# Shaping a nanobody against a bacterial HicB family protein

The site on this bacterial HicB family protein mixes many acidic side chains with a few arginines and some exposed hydrophobic residues. A binder has to cover the nonpolar parts without stripping water from charged groups that it cannot pair. We approach the problem by making substitutions in a nanobody and comparing each mutant with the incumbent, the best design so far. All structures and outcomes here come from computed predictions of the interface, and none from measured affinities.

Target sequence: MTTMLEYKGYLGSVDFSDEDEVFHGRLEFIRDLVTYEGTDARSLKQAFHEAVDDYLALCAEQGRTPDEPLKGSFNVRPGPDLHRRAMLFARRRGLNLNTVVSDALREYLDQKDRVAH

Starting nanobody: QVQLQESGGGLEQPGGSLRLSCATSGVTVSSNNVGWYRQAPGKQRELVATFLKFGPIEYADFVEGRFTISRDNAKNTVYLQMNGLRPEDTAVYYCHAEVKRPGSTGFDHYWGQGTQVTVSS

Co-folded model of the target and the binder:
């Protein structure tokens, strides 16, 4: 089960520590480590909001651009065979590689996300 | 008052080893997020390895099993054993702590001054 909090475009995880009897989480899909904790759902959500606001304020104070999650760009290393096949496929159809990869990802994810009722 | 002081950096050859130390005060390393970041010239600072208050030790993918984070709770010190060093590991390595503010849901972030690691060909 994966429940995600969202605030100002940031996503946050939610976990429970049985040993410490505390909820906790962190900002996902960014390179910086930003964590938060709370004793119940309300305080956890408040801590998440404060963690995002604090992160943004810290970046501003340091003159850094805040890391943004899931910007629609990422690196893959599919290996030379698959890379070659993808490039030839794209050339044959007048597509660029980004389009081929995007279409392939969409098809794969749409197939896997279908729910059997 | 939180203070973090790194040591152990230096010049090494590819395949060599270094051990970084972070002496801490004002923070308990066993109870907080304490670990290592690095920053190469002209690049953004990135996580290397960290202890988490909640959860397992986290390593960045680029570590590829070459680095090991450890700690001595009695000395309140965190270490980074760096093996199989590569030229791309050249960077300033920073100790970092994330510490909850008393009576608040907010966290403060603390950084050491950094220690230079240089791996030459």
């Amino acid at each position: 089960m994966t429940t995600m909090l969202e605030y100002k475009g940031y996503l946050g995880s939610v976990d429970f520590s049985d040993e410490d009897e505390v909820f906790h989480g962190r900002l996902e899909f960014i390179r910086d480590l930003v964590t938060y904790e709370g004793t119940d759902a309300r305080s956890l959500k408040q801590a998440f909001h404060e963690a995002v606001d604090d992160y943004l304020a810290l970046c501003a104070e340091q003159g850094r651009t805040p890391d943004e999650p899931l910007k629609g760009s990422f690196n893959v290393r599919p290996g030379p065979d698959l890379h070659r096949r993808a490039m030839l496929f794209a050339r044959r159809r007048g597509l660029n590689l980004n389009t081929v990869v995007s279409d392939a990802l969409r098809e794969y994810l749409d197939q896997k996300d279908r729910v059997a009722h | 008052q939180v203070q973090l002081q790194e040591s152990g950096g230096g010049l090494e050859q590819p395949g060599g080893s270094l051990r970084l130390s972070c002496a801490t005060s004002g923070v308990t390393v066993s109870s907080n997020n304490v670990g290592w970041y690095r920053q190469a010239p002209g690049k953004q600072r990135e996580l290397v390895a960290t202890f988490l208050k909640f959860g397992p030790i986290e390593y960045a993918d680029f570590v590829e099993g070459r680095f090991t984070i450890s700690r001595d709770n009695a000395k309140n010190t965190v270490y980074l054993q760096m093996n199989g060093l590569r030229p791309e590991d050249t960077a300033v390595y920073y100790c970092h702590a994330e510490v909850k503010r008393p009576g608040s849901t907010g966290f403060d972030h603390y950084w050491g001054q950094g220690t230079q690691v240089t791996v030459s060909s």

Residues are numbered sequentially along each chain, without an antibody numbering scheme. The target's strands carry V22, H24, R26, T35 and E37, a loop presents R31 through V34, and a helix supplies E50, D54, L58 and E61. The starting nanobody cannot be placed reliably on this surface, so its contacts are unknown.

## Mutant 1: F54→P + K100→R

The binder's F54, in CDR2, becomes a compact, rigid proline, while K100, in CDR3, keeps its positive charge as arginine. Neither original residue has a known partner.

The pair is predicted to be damaging. The mutant has no dependable pose either, and this comparison cannot assign the loss to one substitution.

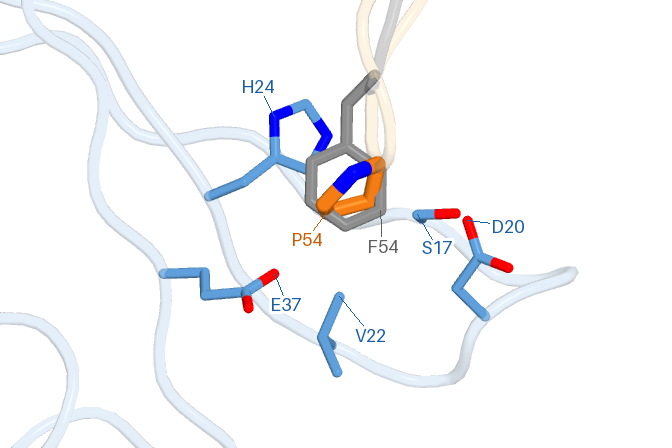
F54→P is shown near target D20, V22 and H24, with the old side chain gray, the new one orange and target residues blue. In every panel, a dashed line is a polar contact in that particular model; a bond that most other predictions lack is treated as absent in the text.

## Mutant 2: F54→P

Here the proline is tested alone, replacing an aromatic ring whose contacts are undefined.

The mutant underperforms in silico, so F54→P is unfavorable by itself in the starting sequence. Lost aromatic surface or a restricted backbone could be responsible, but there is no trustworthy structure to check.

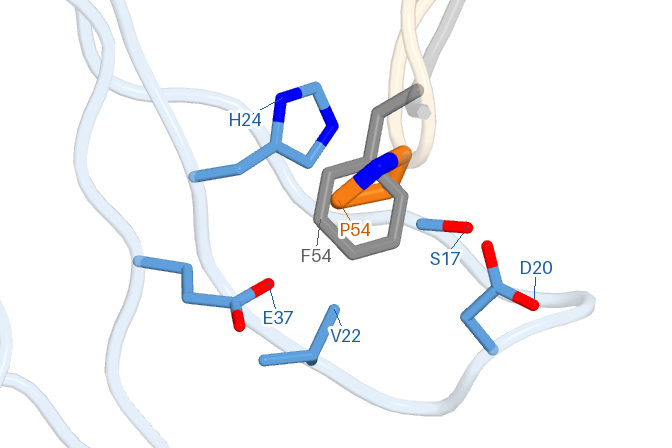
F54→P appears with target S17, D20, V22, H24 and E37.

## Mutant 3: K100→R + T105→R

Two CDR3 residues of unknown placement become arginine, with the change at 105 adding a positive charge.

The combination is predicted to be tolerated, with no gain, and the starting design stays. The binding mode remains uncertain. Extra positive charge does not automatically help against an acidic target.

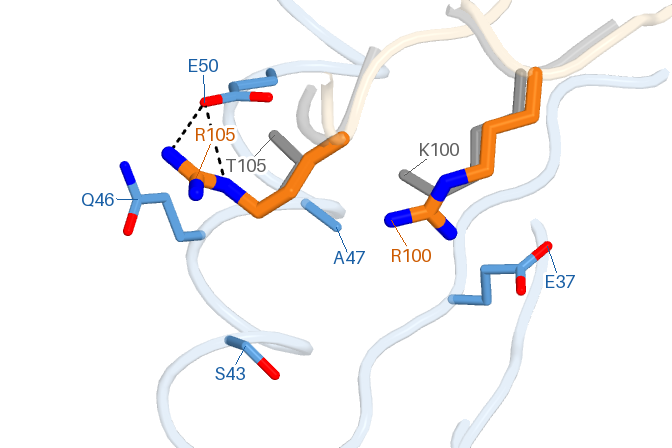
K100→R + T105→R is drawn with target E37, Q46, A47 and E50.

## Mutant 4: F54→P + T105→R

The CDR2 proline is now paired with arginine at 105, again with no established contacts to compare.

Predicted binding is weaker, and the pose is unresolved. Since proline alone also loses ground, the arginine apparently fails to compensate for it.

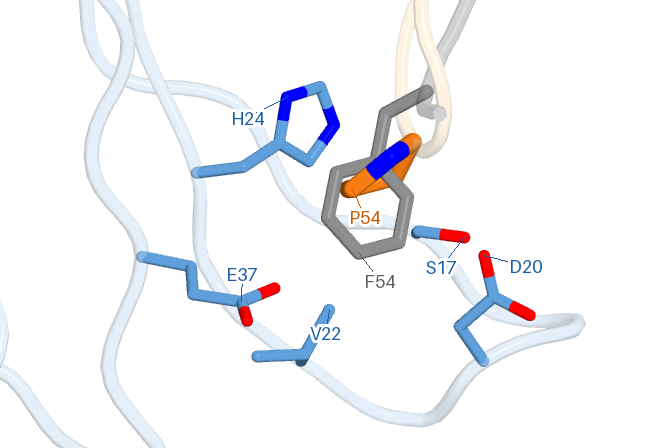
F54→P is viewed beside target D20, V22, H24 and E37.

## Mutant 5: N33→I + L52→I

In the binder's CDR1, polar N33 becomes hydrophobic, and in CDR2, L52 becomes an isomer that branches closer to the backbone. What either originally touches is unclear.

This mutant underperforms the incumbent in silico. No reliable contacts are available to explain why.

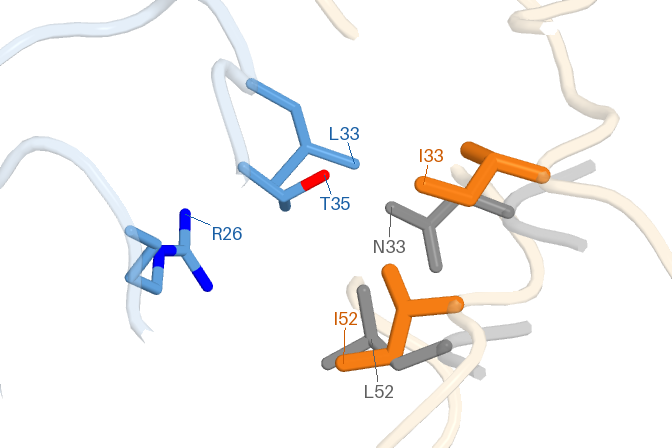
N33→I + L52→I is shown with target R26, L33 and T35.

## Mutant 6: S104→N + F107→L

Within CDR3, a small hydroxyl side chain gives way to an amide, and an aromatic ring to leucine. Neither S104 nor F107 has an assigned partner.

The computed result is essentially unchanged, and neither substitution is kept. With both designs poorly placed, the tie says little about what these positions need in a formed interface.

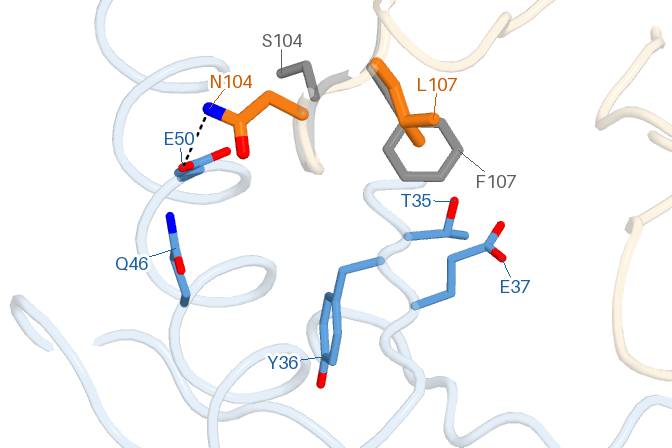
S104→N + F107→L appears alongside target T35, Y36, E37, Q46 and E50.

## Mutant 7: F54→S + S104→Y

This pair removes an aromatic ring from CDR2 and adds one to CDR3, at positions whose contacts are undetermined.

The exchange is predicted to be damaging. The nanobody still has no clear orientation, which leaves the cause open.

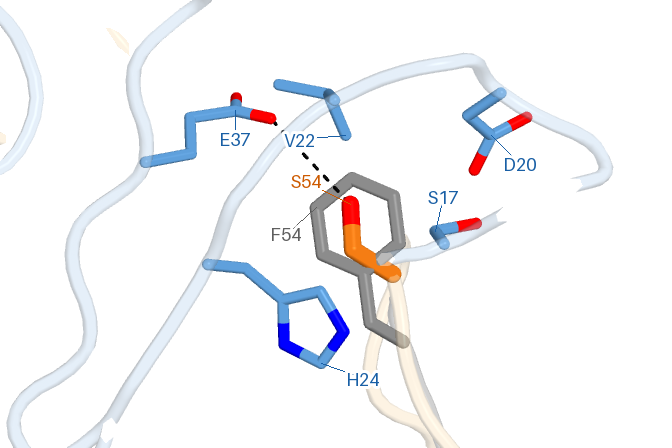
F54→S is drawn near target D20, V22 and H24.

## Mutant 8: T105→R

The binder's short, polar T105, with no known partner, becomes arginine on its own.

The substitution is predicted to be tolerated, leaving the incumbent in place. This time contacts can be read: R105 hydrogen-bonds to target Q46 and lies against Q46 and A47. It forms no salt bridge, which may be why the added charge earns nothing.

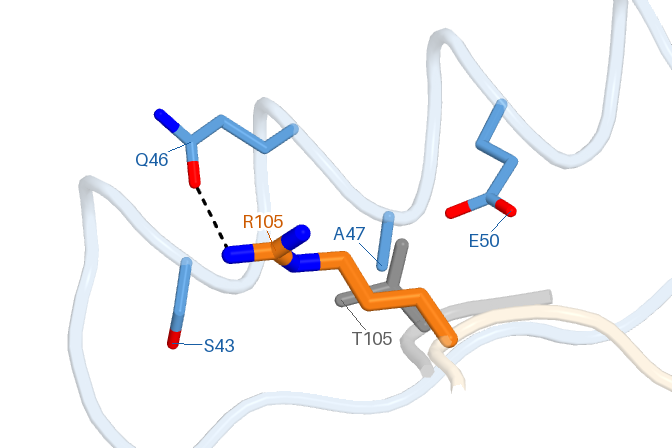
T105→R is shown with target S43, Q46, A47 and E50.

## Mutant 9: G106→R + F107→Y

In CDR3, flexible G106 acquires a long cationic side chain and F107 gains a hydroxyl. Their starting contacts cannot be specified.

Predicted binding is about the same, so the pair is set aside. R106 rests against target D54 in a salt bridge, while Y107 meets target Y36 and E37 and hydrogen-bonds to the latter. Such bonds may only repay the cost of removing water from the polar groups.

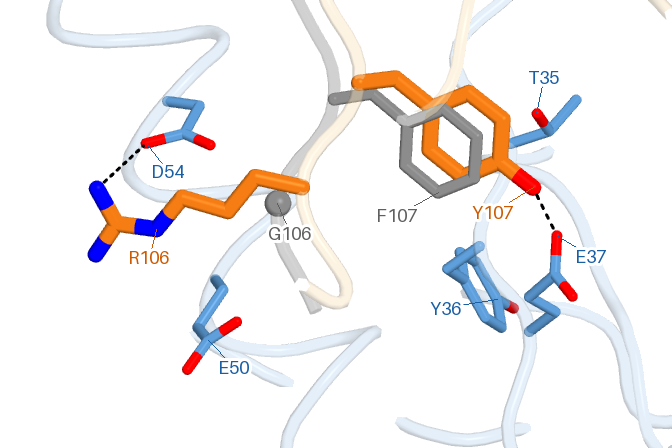
G106→R + F107→Y is pictured with target Y36, E37, E50 and D54.

## Mutant 10: F54→S + T105→H

Serine replaces the binder's F54 and histidine replaces T105, neither of which has a defined place on the target.

In silico, the mutant underperforms, and it yields no credible pose. Both mutants containing S54 fare worse, which casts suspicion on serine without isolating it.

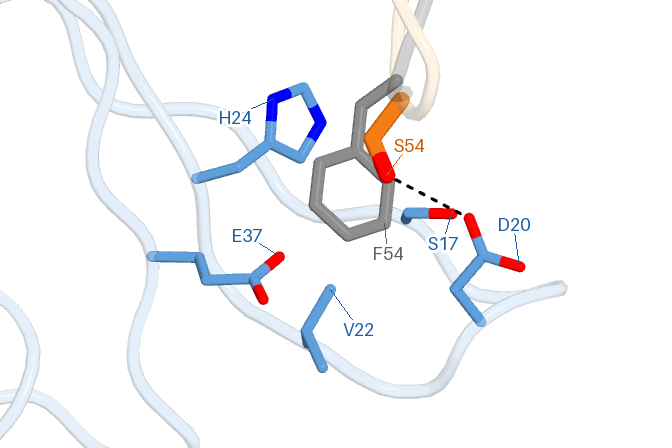
F54→S is seen among target S17, D20, V22, H24 and E37.

## Mutant 11: F54→P + E58→Y

Proline at 54 is combined with a second CDR2 substitution, from acidic E58 to neutral, aromatic tyrosine. The partners of both original residues are unknown.

Predicted binding is far stronger, and this mutant becomes the incumbent. In a now well-defined pose, P54 nestles against target D20, V22 and H24, and Y58 lies against target R26.

Because proline alone is unfavorable, Y58 evidently makes the difference in its presence. An aromatic ring is a good partner for arginine's flat, charged group, and removing a glutamate may ease repulsion from an acidic target. Y58 is never tested alone, so we cannot tell whether it needs the proline.

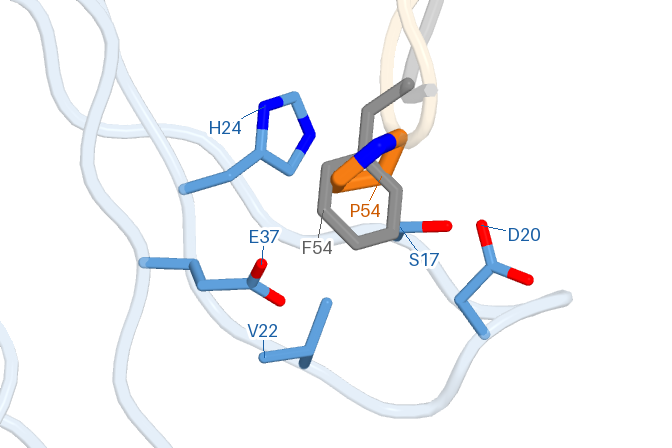
F54→P is displayed with target D20, V22, H24 and E37.

## Mutant 12: F107→L

With P54 and Y58 carried forward, leucine replaces the binder's F107, which only grazes target T35.

The substitution is predicted to be severely damaging. L107 makes similarly marginal contact with T35, so the contacts do not explain the loss. The ring might support the shape of CDR3, a role that could go unnoticed in mutant 6, where there is no settled pose to disrupt.

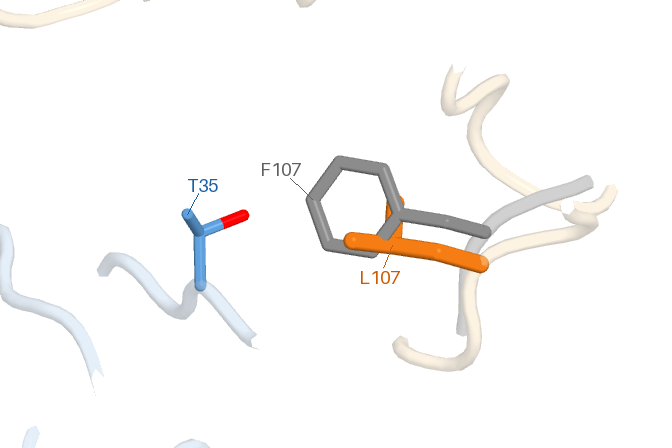
F107→L is shown beside target T35.

## Mutant 13: E98→Y

The binder's E98, in CDR3, hydrogen-bonds to target T35. Tyrosine replaces its charge with a ring and a hydroxyl.

The change is predicted to be tolerated but brings no advantage, so E98 stays. Y98 covers target L33, V34 and T35 and hydrogen-bonds to the T35 backbone. Meanwhile, binder T50 loses its contact with target L33, so the new packing may simply offset the old.

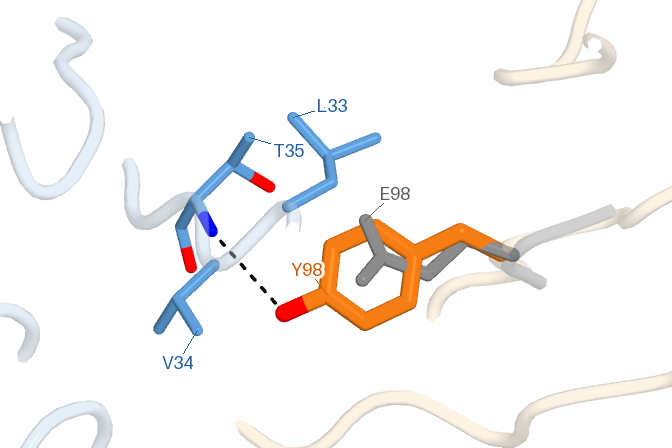
E98→Y appears with target L33, V34 and T35.

## Mutant 14: T105→R + H109→Y

Both substitutions enlarge CDR3 residues facing the target's helix. T105 hydrogen-bonds to target E50, and H109 just brushes target L58.

The mutant outperforms in silico and becomes the incumbent. R105 lies along target A47 and E50 and forms a salt bridge with E50, while Y109 makes fuller contact with L58.

Arginine may be more useful here than in mutant 8 because it reaches a carboxylate, and tyrosine may shield the leucine better than histidine does. The two arrive together, so neither can take sole credit.

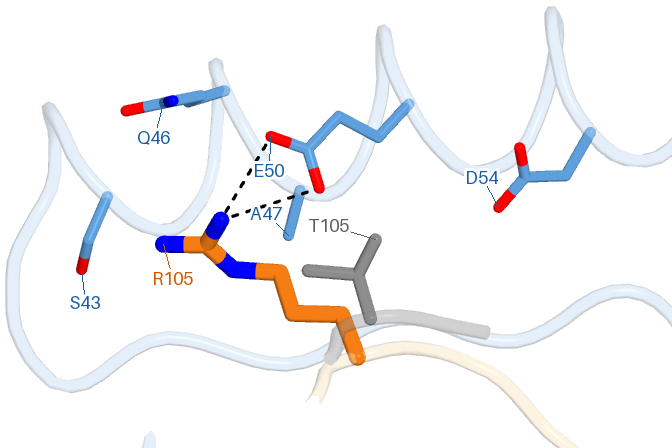
T105→R is drawn with target Q46, A47, E50 and D54.

## Mutant 15: P54→G + R105→G

Glycine removes two binder side chains: P54, which touches target D20, V22 and H24, and R105, which touches target A47 and pairs with E50.

Predicted binding is far weaker, and the nanobody no longer has a dependable placement. Lost packing, a lost salt bridge and more flexible loops are all plausible causes, but their shares cannot be separated.

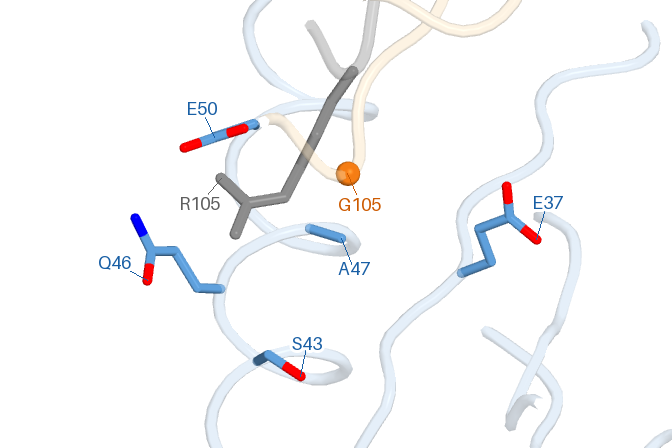
R105→G is shown near target E37, Q46, A47 and E50.

## Mutant 16: E98→V + R105→H

In this incumbent, binder E98 rests against target L33, and R105 has its salt bridge to target E50. They become a short, branched valine and a mostly neutral histidine.

The mutant underperforms by a wide margin in silico, and its pose becomes uncertain. Histidine probably lacks the reach and charge to replace arginine. Losing R105 is the feature shared with mutant 15, although valine may do harm of its own.

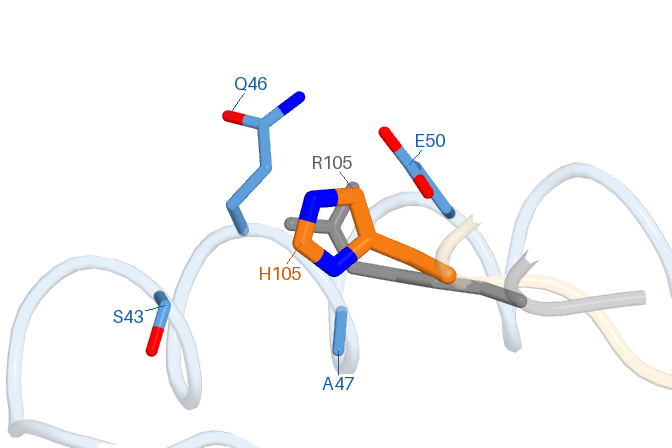
R105→H is pictured with target S43, Q46, A47 and E50.

## Mutant 17: E98→Y

Tyrosine again replaces binder E98, which now contacts target L33 in a design carrying R105 and Y109.

The substitution is predicted to be advantageous and is kept. Y98 spans target L33, V34 and T35, hydrogen-bonding to both the backbone and the side chain of T35.

The pose also shifts. Binder Y37 gains a hydrogen bond to the backbone of target R31, P54 reaches target E37, and R101 forms a salt bridge with target E61. In exchange, binder E46 leaves target R31, and binder L47 gives up its backbone hydrogen bond with R31 and its packing against target L33. Since the same substitution is neutral in mutant 13, its benefit appears to depend on the altered CDR3 and may owe something to this rearrangement.

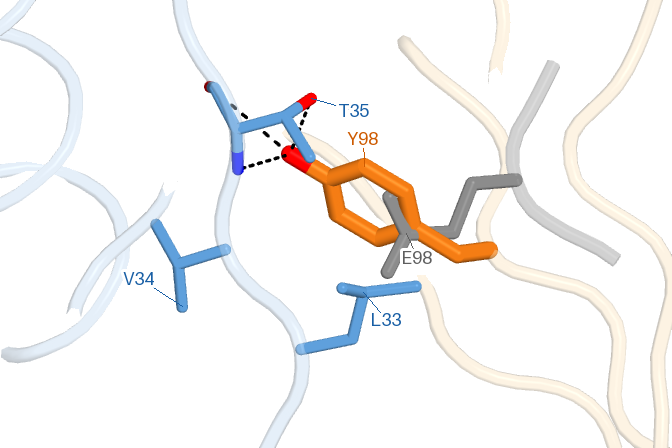
E98→Y is viewed against target L33, V34 and T35.

## The resulting design: F54→P + E58→Y + E98→Y + T105→R + H109→Y

Mutant 17 is the best design overall. It far outperforms the starting nanobody in silico, and its interface is predicted with confidence.

Final sequence: QVQLQESGGGLEQPGGSLRLSCATSGVTVSSNNVGWYRQAPGKQRELVATFLKPGPIYYADFVEGRFTISRDNAKNTVYLQMNGLRPEDTAVYYCHAYVKRPGSRGFDYYWGQGTQVTVSS

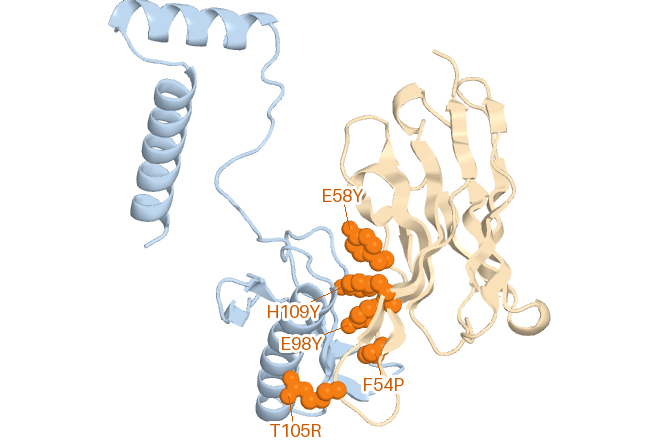
The whole final complex shows the target in pale blue and the binder in pale orange, with side chains that differ from the start as orange spheres.

## What this target wants from a binder

The predictions favor aromatic CDR3 side chains over the target's hydrophobic patch. Y98 covers target L33 through T35, while F107 now contacts target V34, D54, Y55 and L58. Y109 meets target D32, L33 and L58 and hydrogen-bonds to the L33 backbone. Tyrosine probably suits positions 98 and 109 because it both packs and satisfies backbone polar groups.

Along the acidic helix, the models favor long cationic side chains that reach a carboxylate. Binder R101 pairs with target E61. In the final pose, R105 makes its salt bridge with target D54 and hydrogen-bonds to the E50 backbone, while the backbone of binder G106 also bonds to D54.

On the strands, the preferred CDR2 combination is compact P54 against target V22 and H24 together with aromatic Y58 against target R26. Unchanged binder residues complete the modelled interface: L52 touches target L33, and framework Y37 and Q44 engage the loop around target R31.

The predictions argue against proline at 54 without Y58, leucine at 107 in a formed interface, and the combinations that remove R105. They also favor retesting a neutral substitution once its surroundings change, as E98→Y illustrates.